Biochemist: How does a nanobody grip a largely helical surface where greasy side chains lie among charged ones? It has to shield the first kind from water without leaving the second buried and unpaired. Our target is a type II toxin-antitoxin system RelE/ParE family toxin from Acidobacteriota.

The target sequence is: MAGSGDPQEGFAAGFTPAGPQKVKRTGLRLSEAAAADIVEQADRYKEQSGPPLAKRWEKAVTSALLRVLENPRAGTICTFRRAELSGVRRVPVAGFRKHLIFYQFRGAEILVLRVLHGARDLESLR

The starting nanobody is: QVQLQESGGGLVQAGGSLRLSCAASERTLILYAMGWFRQGPGKEREFAAAITAITGRTYYADSVKGRFTISRDNDKNTVYLQMNSLKPDDTAVYYCAAGWYENSDNLDNLDGYDYWGQGTQVTVSS

A model of the two together, with the target as the first chain:
């Protein structure tokens, strides 16, 4: 008999201190496709506007991935029909807000699936 | 906190080679800029080599260009420094360092790195 209630009723007097070390460290891995997405977009920005824009893009993506690592559950849950895309979350890249990082978070592991311009839909890709 | 541990140092004759390794405590090494710095007897710690987060661009001090190669194995969360054609002037304690994405433009500066290993001694004899 597993109860699944969420007792988050705002800030009540029942604040519970958390223990210091409770879970394994969260890991993050980029799929080959996600790594390629990042590099190809950096190359496009370099061609369009030169190395400084490409560097800003790379720093922005890295920053976004570090934020995902710090709080993997903060990303918006995506609703896809394909079962292999169950549990996918997305976050925008700050400063490049039309670019979205799509990832899954399972068993203390983050798998970054793709980094796509928002006009493209992850579900439509093979 | 990233914990870094260097290994692979030792005594080598001039003209020889060594490969240093820097193992990280967590699976997120790809998200950090990584650097190798060295400190000879009575000298200040100086830049040797660096590799950027994610895209893996490499940078070298002029004194080591063409002789040293930095690389990263993301599956092993390990950064390497392959040192060839070693000279007595390369004698130093070699430190591995990791920095956040915000410091990627300052890869040759000590202030760009937040986490440091304890160092490994390299001694090059005539």
């Amino acid at each position: 008999m597993a109860g699944s209630g969420d007792p988050q009723e705002g800030f009540a007097a029942g604040f519970t201190p958390a223990g210091p070390q409770k879970v394994k460290r969260t890991g993050l891995r980029l799929s080959e496709a996600a790594a390629a997405d990042i590099v190809e977009q950096a190359d496009r920005y370099k061609e369009q506007s030169g190395p400084p824009l490409a560097k800003r893009w790379e720093k922005a993506v890295t920053s976004a991935l570090l934020r995902v690592l710090e709080n993997p559950r903060a990303g918006t849950i995506c609703t896809f029909r394909r079962a292999e895309l169950s549990g996918v979350r997305r976050v925008p890249v700050a400063g490049f807000r039309k670019h979205l990082i799509f990832y899954q978070f399972r068993g203390a592991e983050i798998l970054v699936l793709r980094v796509l311009h928002g006009a493209r839909d992850l579900e439509s890709l093979r | 906190q990233v914990q870094l541990q260097e290994s692979g140092g030792g005594l080598v004759q001039a003209g020889g080679s060594l490969r240093l390794s820097c193992a990280a405590s967590e699976r997120t090494l790809i998200l950090y800029a990584m650097g190798w710095f060295r400190q000879g007897p009575g000298k200040e710690r100086e830049f040797a080599a660096a590799i950027t987060a994610i895209t893996g661009r490499t940078y070298y001090a002029d004194s080591v260009k063409g002789r040293f190669t930095i690389s990263r194995d993301n599956d092993k969360n390990t950064v390497y420094l392959q040192m060839n054609s070693l000279k007595p002037d390369d004698t130093a304690v070699y430190y591995c360092a990791a920095g956040w994405y915000e410091n990627s433009d300052n890869l040759d500066n000590l202030d760009g790195y937040d986490y440091w290993g304890q160092g490994t001694q390299v001694t090059v004899s005539s």

Structural biologist: Every structure and outcome here is a computed estimate, and only experiments could confirm it. Numbering runs sequentially along each chain, with no antibody scheme. Each round is compared with the reference, the best design so far. Initially that is the starting nanobody, which has no reliable placement on the target.

Biochemist: What does I30F do in the binder's first recognition loop, CDR1?

Structural biologist: The predicted effect is about neutral, so the reference stays. Phenylalanine offers a broader hydrophobic face than isoleucine, but neither design docks convincingly enough to assign contacts.

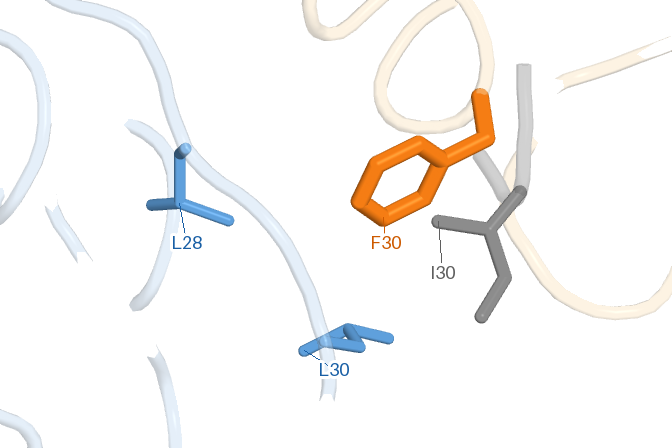
I30F near target L28 and L30, with the old side chain gray, the new one orange and target residues blue. Here and below, any dashes link polar atoms that lie close in one sampled model; some don't hold up in repeat predictions, and the text doesn't count them.

Biochemist: And T28I in CDR1 with I54H in CDR2?

Structural biologist: That pair comes out behind in the prediction. One loop loses a hydroxyl and the other gains a polar ring, but with the binding geometry unsettled, no contact explains the result.

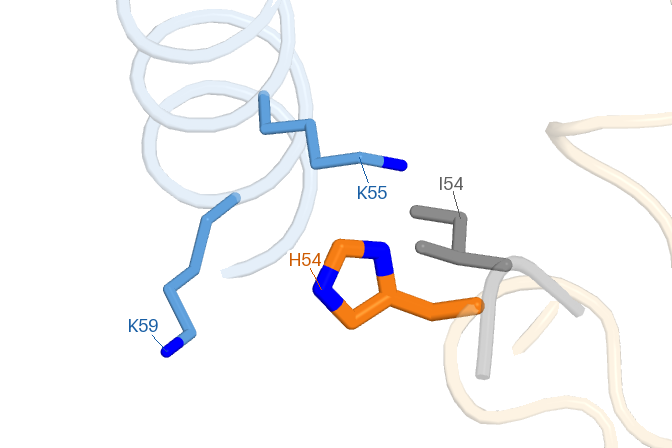
I54H with target K55 and K59, the old binder laid onto the new pose.

Biochemist: What about D105E in CDR3?

Structural biologist: Its predicted effect is negative. The charge is preserved and the side chain grows by one methylene. Placement remains uncertain, so I cannot say why that matters.

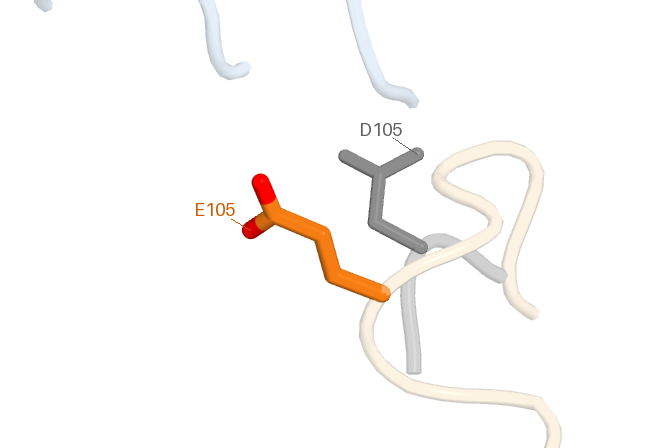
D105E, with the old binder laid onto the new pose and no target residue close enough to draw.

Biochemist: How do E26S in CDR1 and I54G fare?

Structural biologist: They come out behind in the prediction. Serine removes a charge, while glycine removes a hydrophobic side chain and may loosen CDR2. There is no dependable complex in which to judge either.

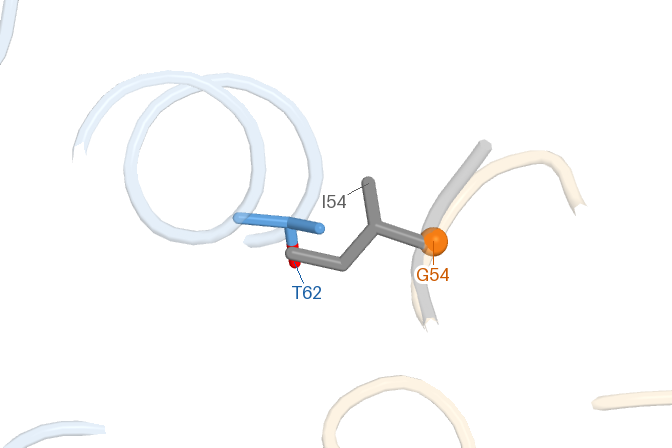
I54G near target T62, the old binder superimposed on the new pose.

Biochemist: Suppose E26V and I54Q come with another CDR2 change, R57H?

Structural biologist: The predicted effect is negative. Two charged residues become largely neutral and position 54 turns polar, but their partners on the target, if any, are unresolved.

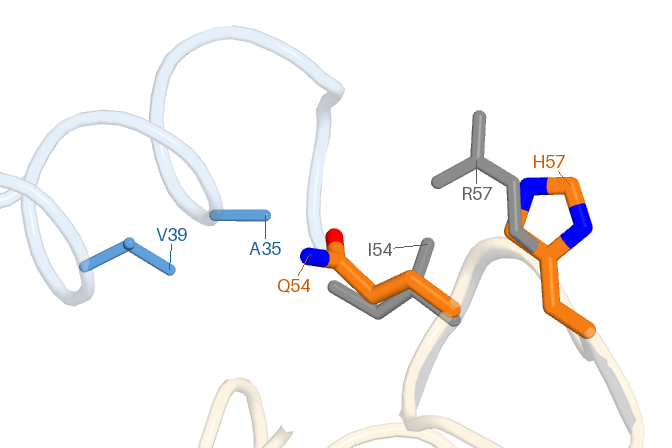
I54Q and R57H with target A35 and V39, the old binder laid onto the new pose.

Biochemist: What happens with E26D, T28I and I54R?

Structural biologist: This design also falls behind in the prediction. It shortens an acid, makes position 28 greasier and adds a positive charge to CDR2, without finding a trustworthy orientation.

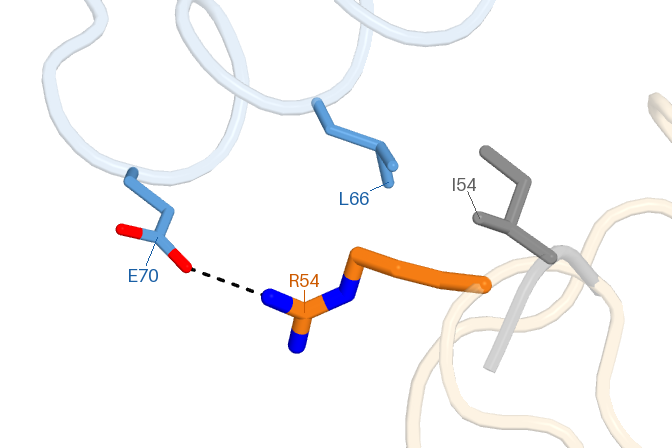
I54R beside target L66 and E70, the old binder overlaid on the new pose.

Biochemist: And E26D with two CDR2 lysines, T55K and R57K?

Structural biologist: Together their predicted effect is negative, and the starting nanobody remains the reference. The docking is too uncertain to tell whether either lysine meets an acidic partner.

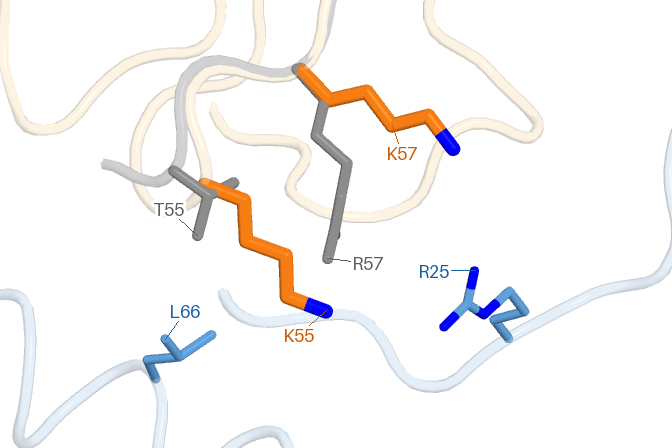
T55K and R57K with target R25 and L66, the old binder laid onto the new pose.

Biochemist: What does W100L do in CDR3?

Structural biologist: It comes out ahead in the prediction and becomes the reference. The nanobody now has a credible placement, with its L100 resting against target L66. Leucine keeps the position hydrophobic while shedding the bulky indole, so my inference is that tryptophan is hard to accommodate against this helix. As the only change, W100L earns the credit.

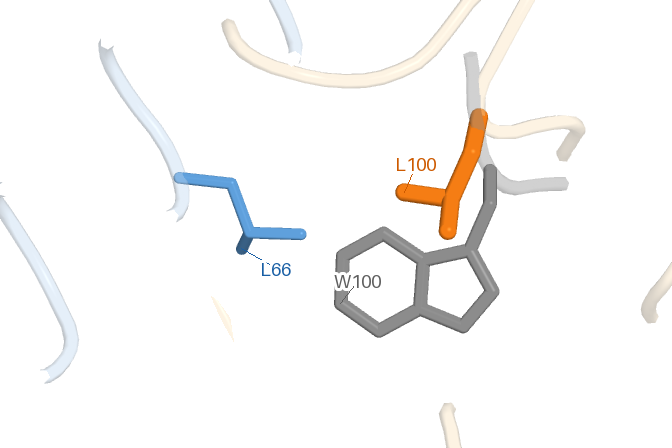
W100L beside target L66.

Biochemist: From there, what about T28I, I30Y and the CDR3 change N103Y?

Structural biologist: The predicted effect is strongly negative. In the reference, binder T28 touches target L69, binder I30 meets target L30, and binder N103 lies against target K55. With all three replaced, the placement becomes unreliable again. The tyrosines may crowd the interface or bury an unpaired hydroxyl, but no single change can be blamed.

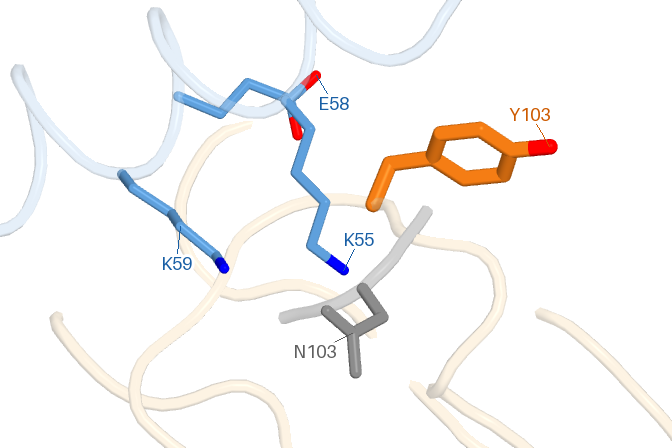
N103Y with target K55, E58 and K59, the variant laid onto the earlier design's pose.

Biochemist: How about I30F together with T52V in CDR2 and Y101L in CDR3?

Structural biologist: That combination comes out far ahead in the prediction, and all three changes carry forward. Binder F30 reaches both L28 and L30 on a target strand, where isoleucine meets only L30. Binder L101 settles against target E58 and K59, whereas tyrosine only grazes K59. Binder V52 just brushes target E58, while threonine has no consistent partner. An aromatic face plausibly suits the two leucines, and leucine can cover the hydrocarbon stems of charged side chains.

The binder also shifts. Its T55 gains a hydrogen bond to target E58, and its E102 gains one to target S63 plus a salt bridge to R67. Binder R57 gives up a salt bridge to target D43. The credit belongs to the set, especially as I30F alone makes little difference in the starting design.

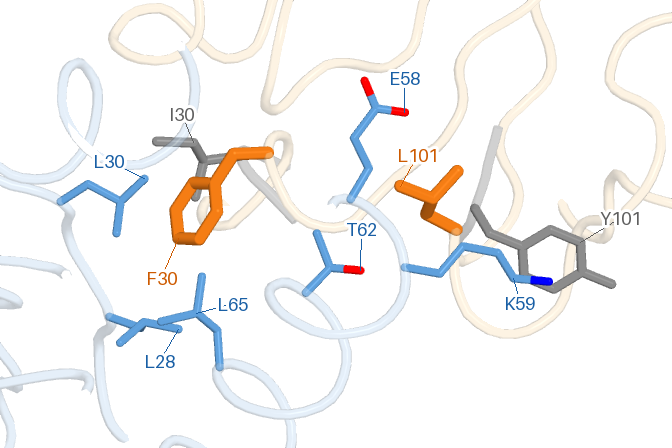
I30F and Y101L with target L28, L30, E58, K59, T62 and L65.

Biochemist: What follows from L31M, T55N and S104Y, one in each loop?

Structural biologist: A large negative predicted effect. In the reference, binder L31 nestles against target T62 and L65, binder T55 hydrogen-bonds to target E58, and binder S104 has a backbone hydrogen bond with target K59. The variant has no well-defined position. Methionine is still hydrophobic and asparagine still polar, so altered shape, or the tyrosine's bulk, may be the trouble.

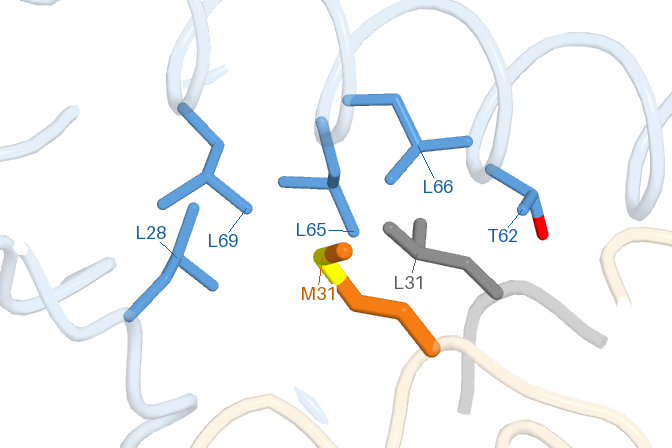
L31M among target L28, T62, L65, L66 and L69.

Biochemist: And I54H paired with S104R?

Structural biologist: They land far behind in the prediction, and the binder sits differently. Its I54 spans target L30, I38 and T62, but histidine retains only T62. Binder R104 finds no lasting contact in place of the backbone bond to target K59. Histidine may suit the greasy patch poorly, and arginine may be repelled by the lysine, though this round cannot separate those ideas.

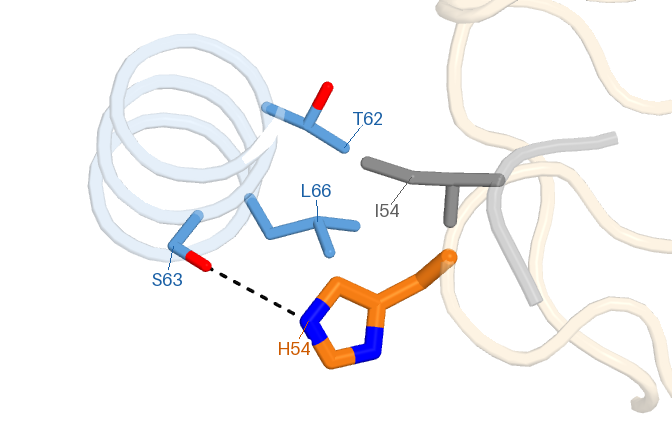
I54H with target T62, S63 and L66, the old binder overlaid on the new pose.

Biochemist: What do T28V, F30V and R57K give?

Structural biologist: The predicted effect is sharply negative. Binder V28 keeps target L28 and adds L69, but V30 only skims the leucines that phenylalanine covers, along with target T62. Binder R57's salt bridge to target E58 disappears, leaving K57 near the similarly charged target K46. The binder shifts, and its I54 leaves target L30. The extra contact at position 28 apparently cannot offset thinner packing and a lost charge pair.

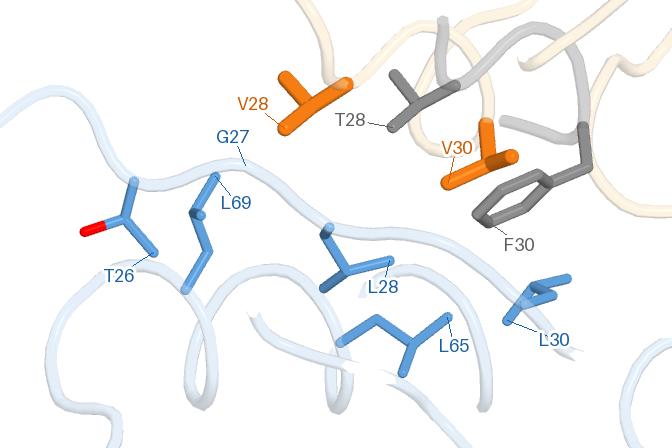
F30V and T28V with target T26, G27, L28, L30, L65 and L69.

Biochemist: How does the round with F30I, I54L and the CDR3 change L110P go?

Structural biologist: It comes out far behind in the prediction. Binder I30 keeps target L30 but loses L28. Binder L54 keeps target I38 and exchanges L30 and T62 for V61, showing how differently isomers can fit. Position 110 has no persistent target contact either way, although proline could distort the loop. Any of these might contribute.

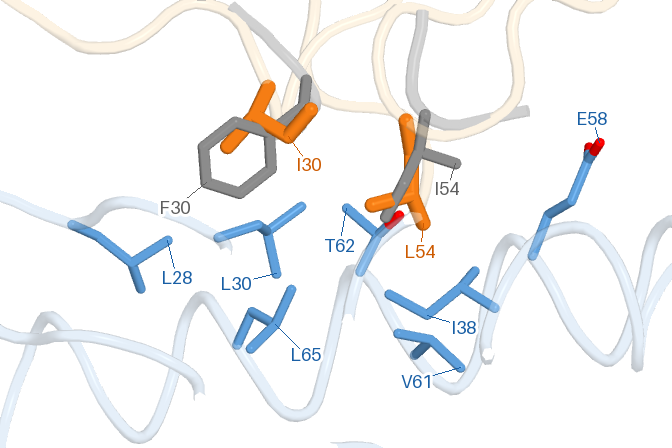
I54L and F30I with target L28, L30, I38, E58, V61, T62 and L65.

Biochemist: What about G99N and N106D, both in CDR3?

Structural biologist: The predicted effect is positive, making this the new reference. Neither position steadily touches the target, before or after. Elsewhere, binder Y59 gains contact with target K55, while binder I54 loses target L30 and binder D105 loses a backbone hydrogen bond with target K55. Those exchanges do not clearly explain the gain. Replacing glycine might restrain the loop, and the added acid might suit the nearby basic surface.

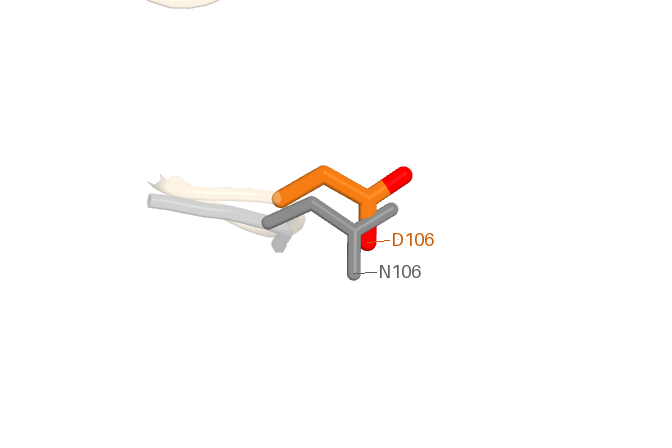
N106D, with no target residue near enough to draw.

Biochemist: And the neighbouring changes F30I and L31S?

Structural biologist: Their predicted effect is strongly negative. Binder F30 covers target L28 and L30, and binder L31 covers target T62 and L65, whereas both replacements make only glancing contacts. Over in CDR3, binder E102 also loses its packing against target L66 and its salt bridge to R67. That suggests hydrophobic bulk in CDR1 helps position the other loop.

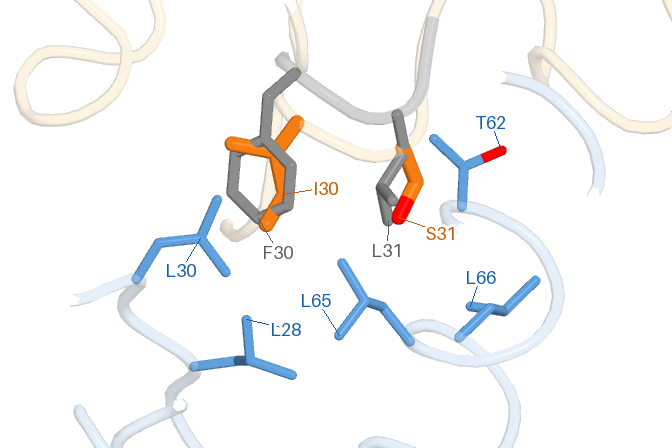
F30I and L31S with target L28, L30, T62, L65 and L66.

Biochemist: What does E102L do by itself?

Structural biologist: It puts the design far behind in the prediction. Binder E102 hydrogen-bonds to target S63, lies against S63 and L66, and pairs with R67. Leucine retains only the packing against S63. The binder shifts, and its Y59 loses target K55. Glutamate seems to suit this mixed spot because its stem meets the leucine while its carboxylate serves the polar partners.

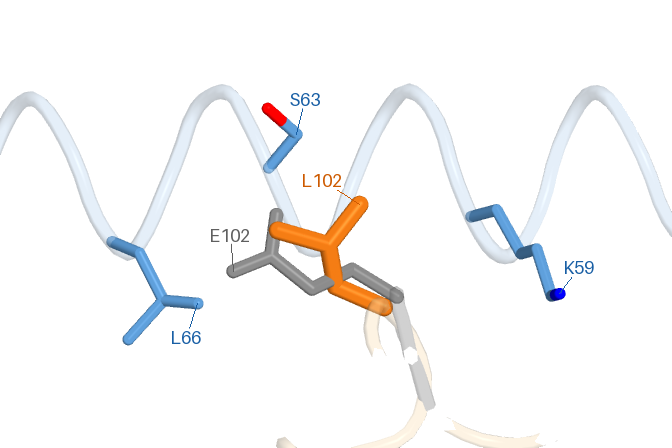
E102L with target K59, S63 and L66, the old binder laid onto the new pose.

Biochemist: Which design is best overall?

Structural biologist: The one carrying I30F, T52V, G99N, W100L, Y101L and N106D. It comes out far ahead of the start in the prediction, with a confidently modelled interface.

Its sequence is: QVQLQESGGGLVQAGGSLRLSCAASERTLFLYAMGWFRQGPGKEREFAAAIVAITGRTYYADSVKGRFTISRDNDKNTVYLQMNSLKPDDTAVYYCAANLLENSDDLDNLDGYDYWGQGTQVTVSS

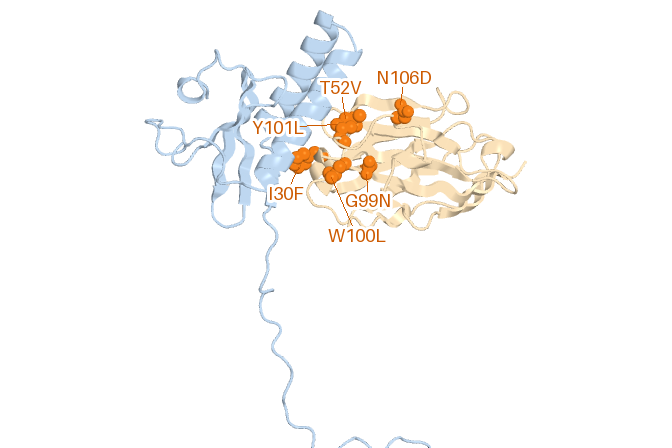
The whole final complex, with the target pale blue, the binder pale orange and side chains that differ from the start as orange spheres.

Biochemist: So what does this target want from a binder?

Structural biologist: The predictions favor fitted hydrophobic contacts bordered by matched polar groups. In CDR1, that means aromatic F30 over target L28 and L30, with T28 alongside and aliphatic L31 against target T62 and L65. In CDR2, branched I54 meets target I38, T55 and positively charged R57 both engage target E58, and aromatic Y59 rests on target K55. Binder R57 also sits near target K46, so that like-charge approach seems tolerable when the salt bridge is present.

In CDR3, the predictions favor leucine over tryptophan at 100, although L100 is not among the final design's main contacts, and glutamate at 102 for target S63, L66 and R67. Those two preferences rest on single changes, while most others are inferred from combinations or contacts. Binder L101 covers target E58, K59 and T62, and K59 also takes a backbone hydrogen bond with binder S104 and a salt bridge from binder D105.

They disfavor replacing the acid at 102 with leucine, as well as combinations that shrink positions 30 and 31, substitute I54, or put a bulky residue at 104. Even swaps that look conservative deserve caution, because the modelled fit appears to depend on shape and reach as well as chemical class.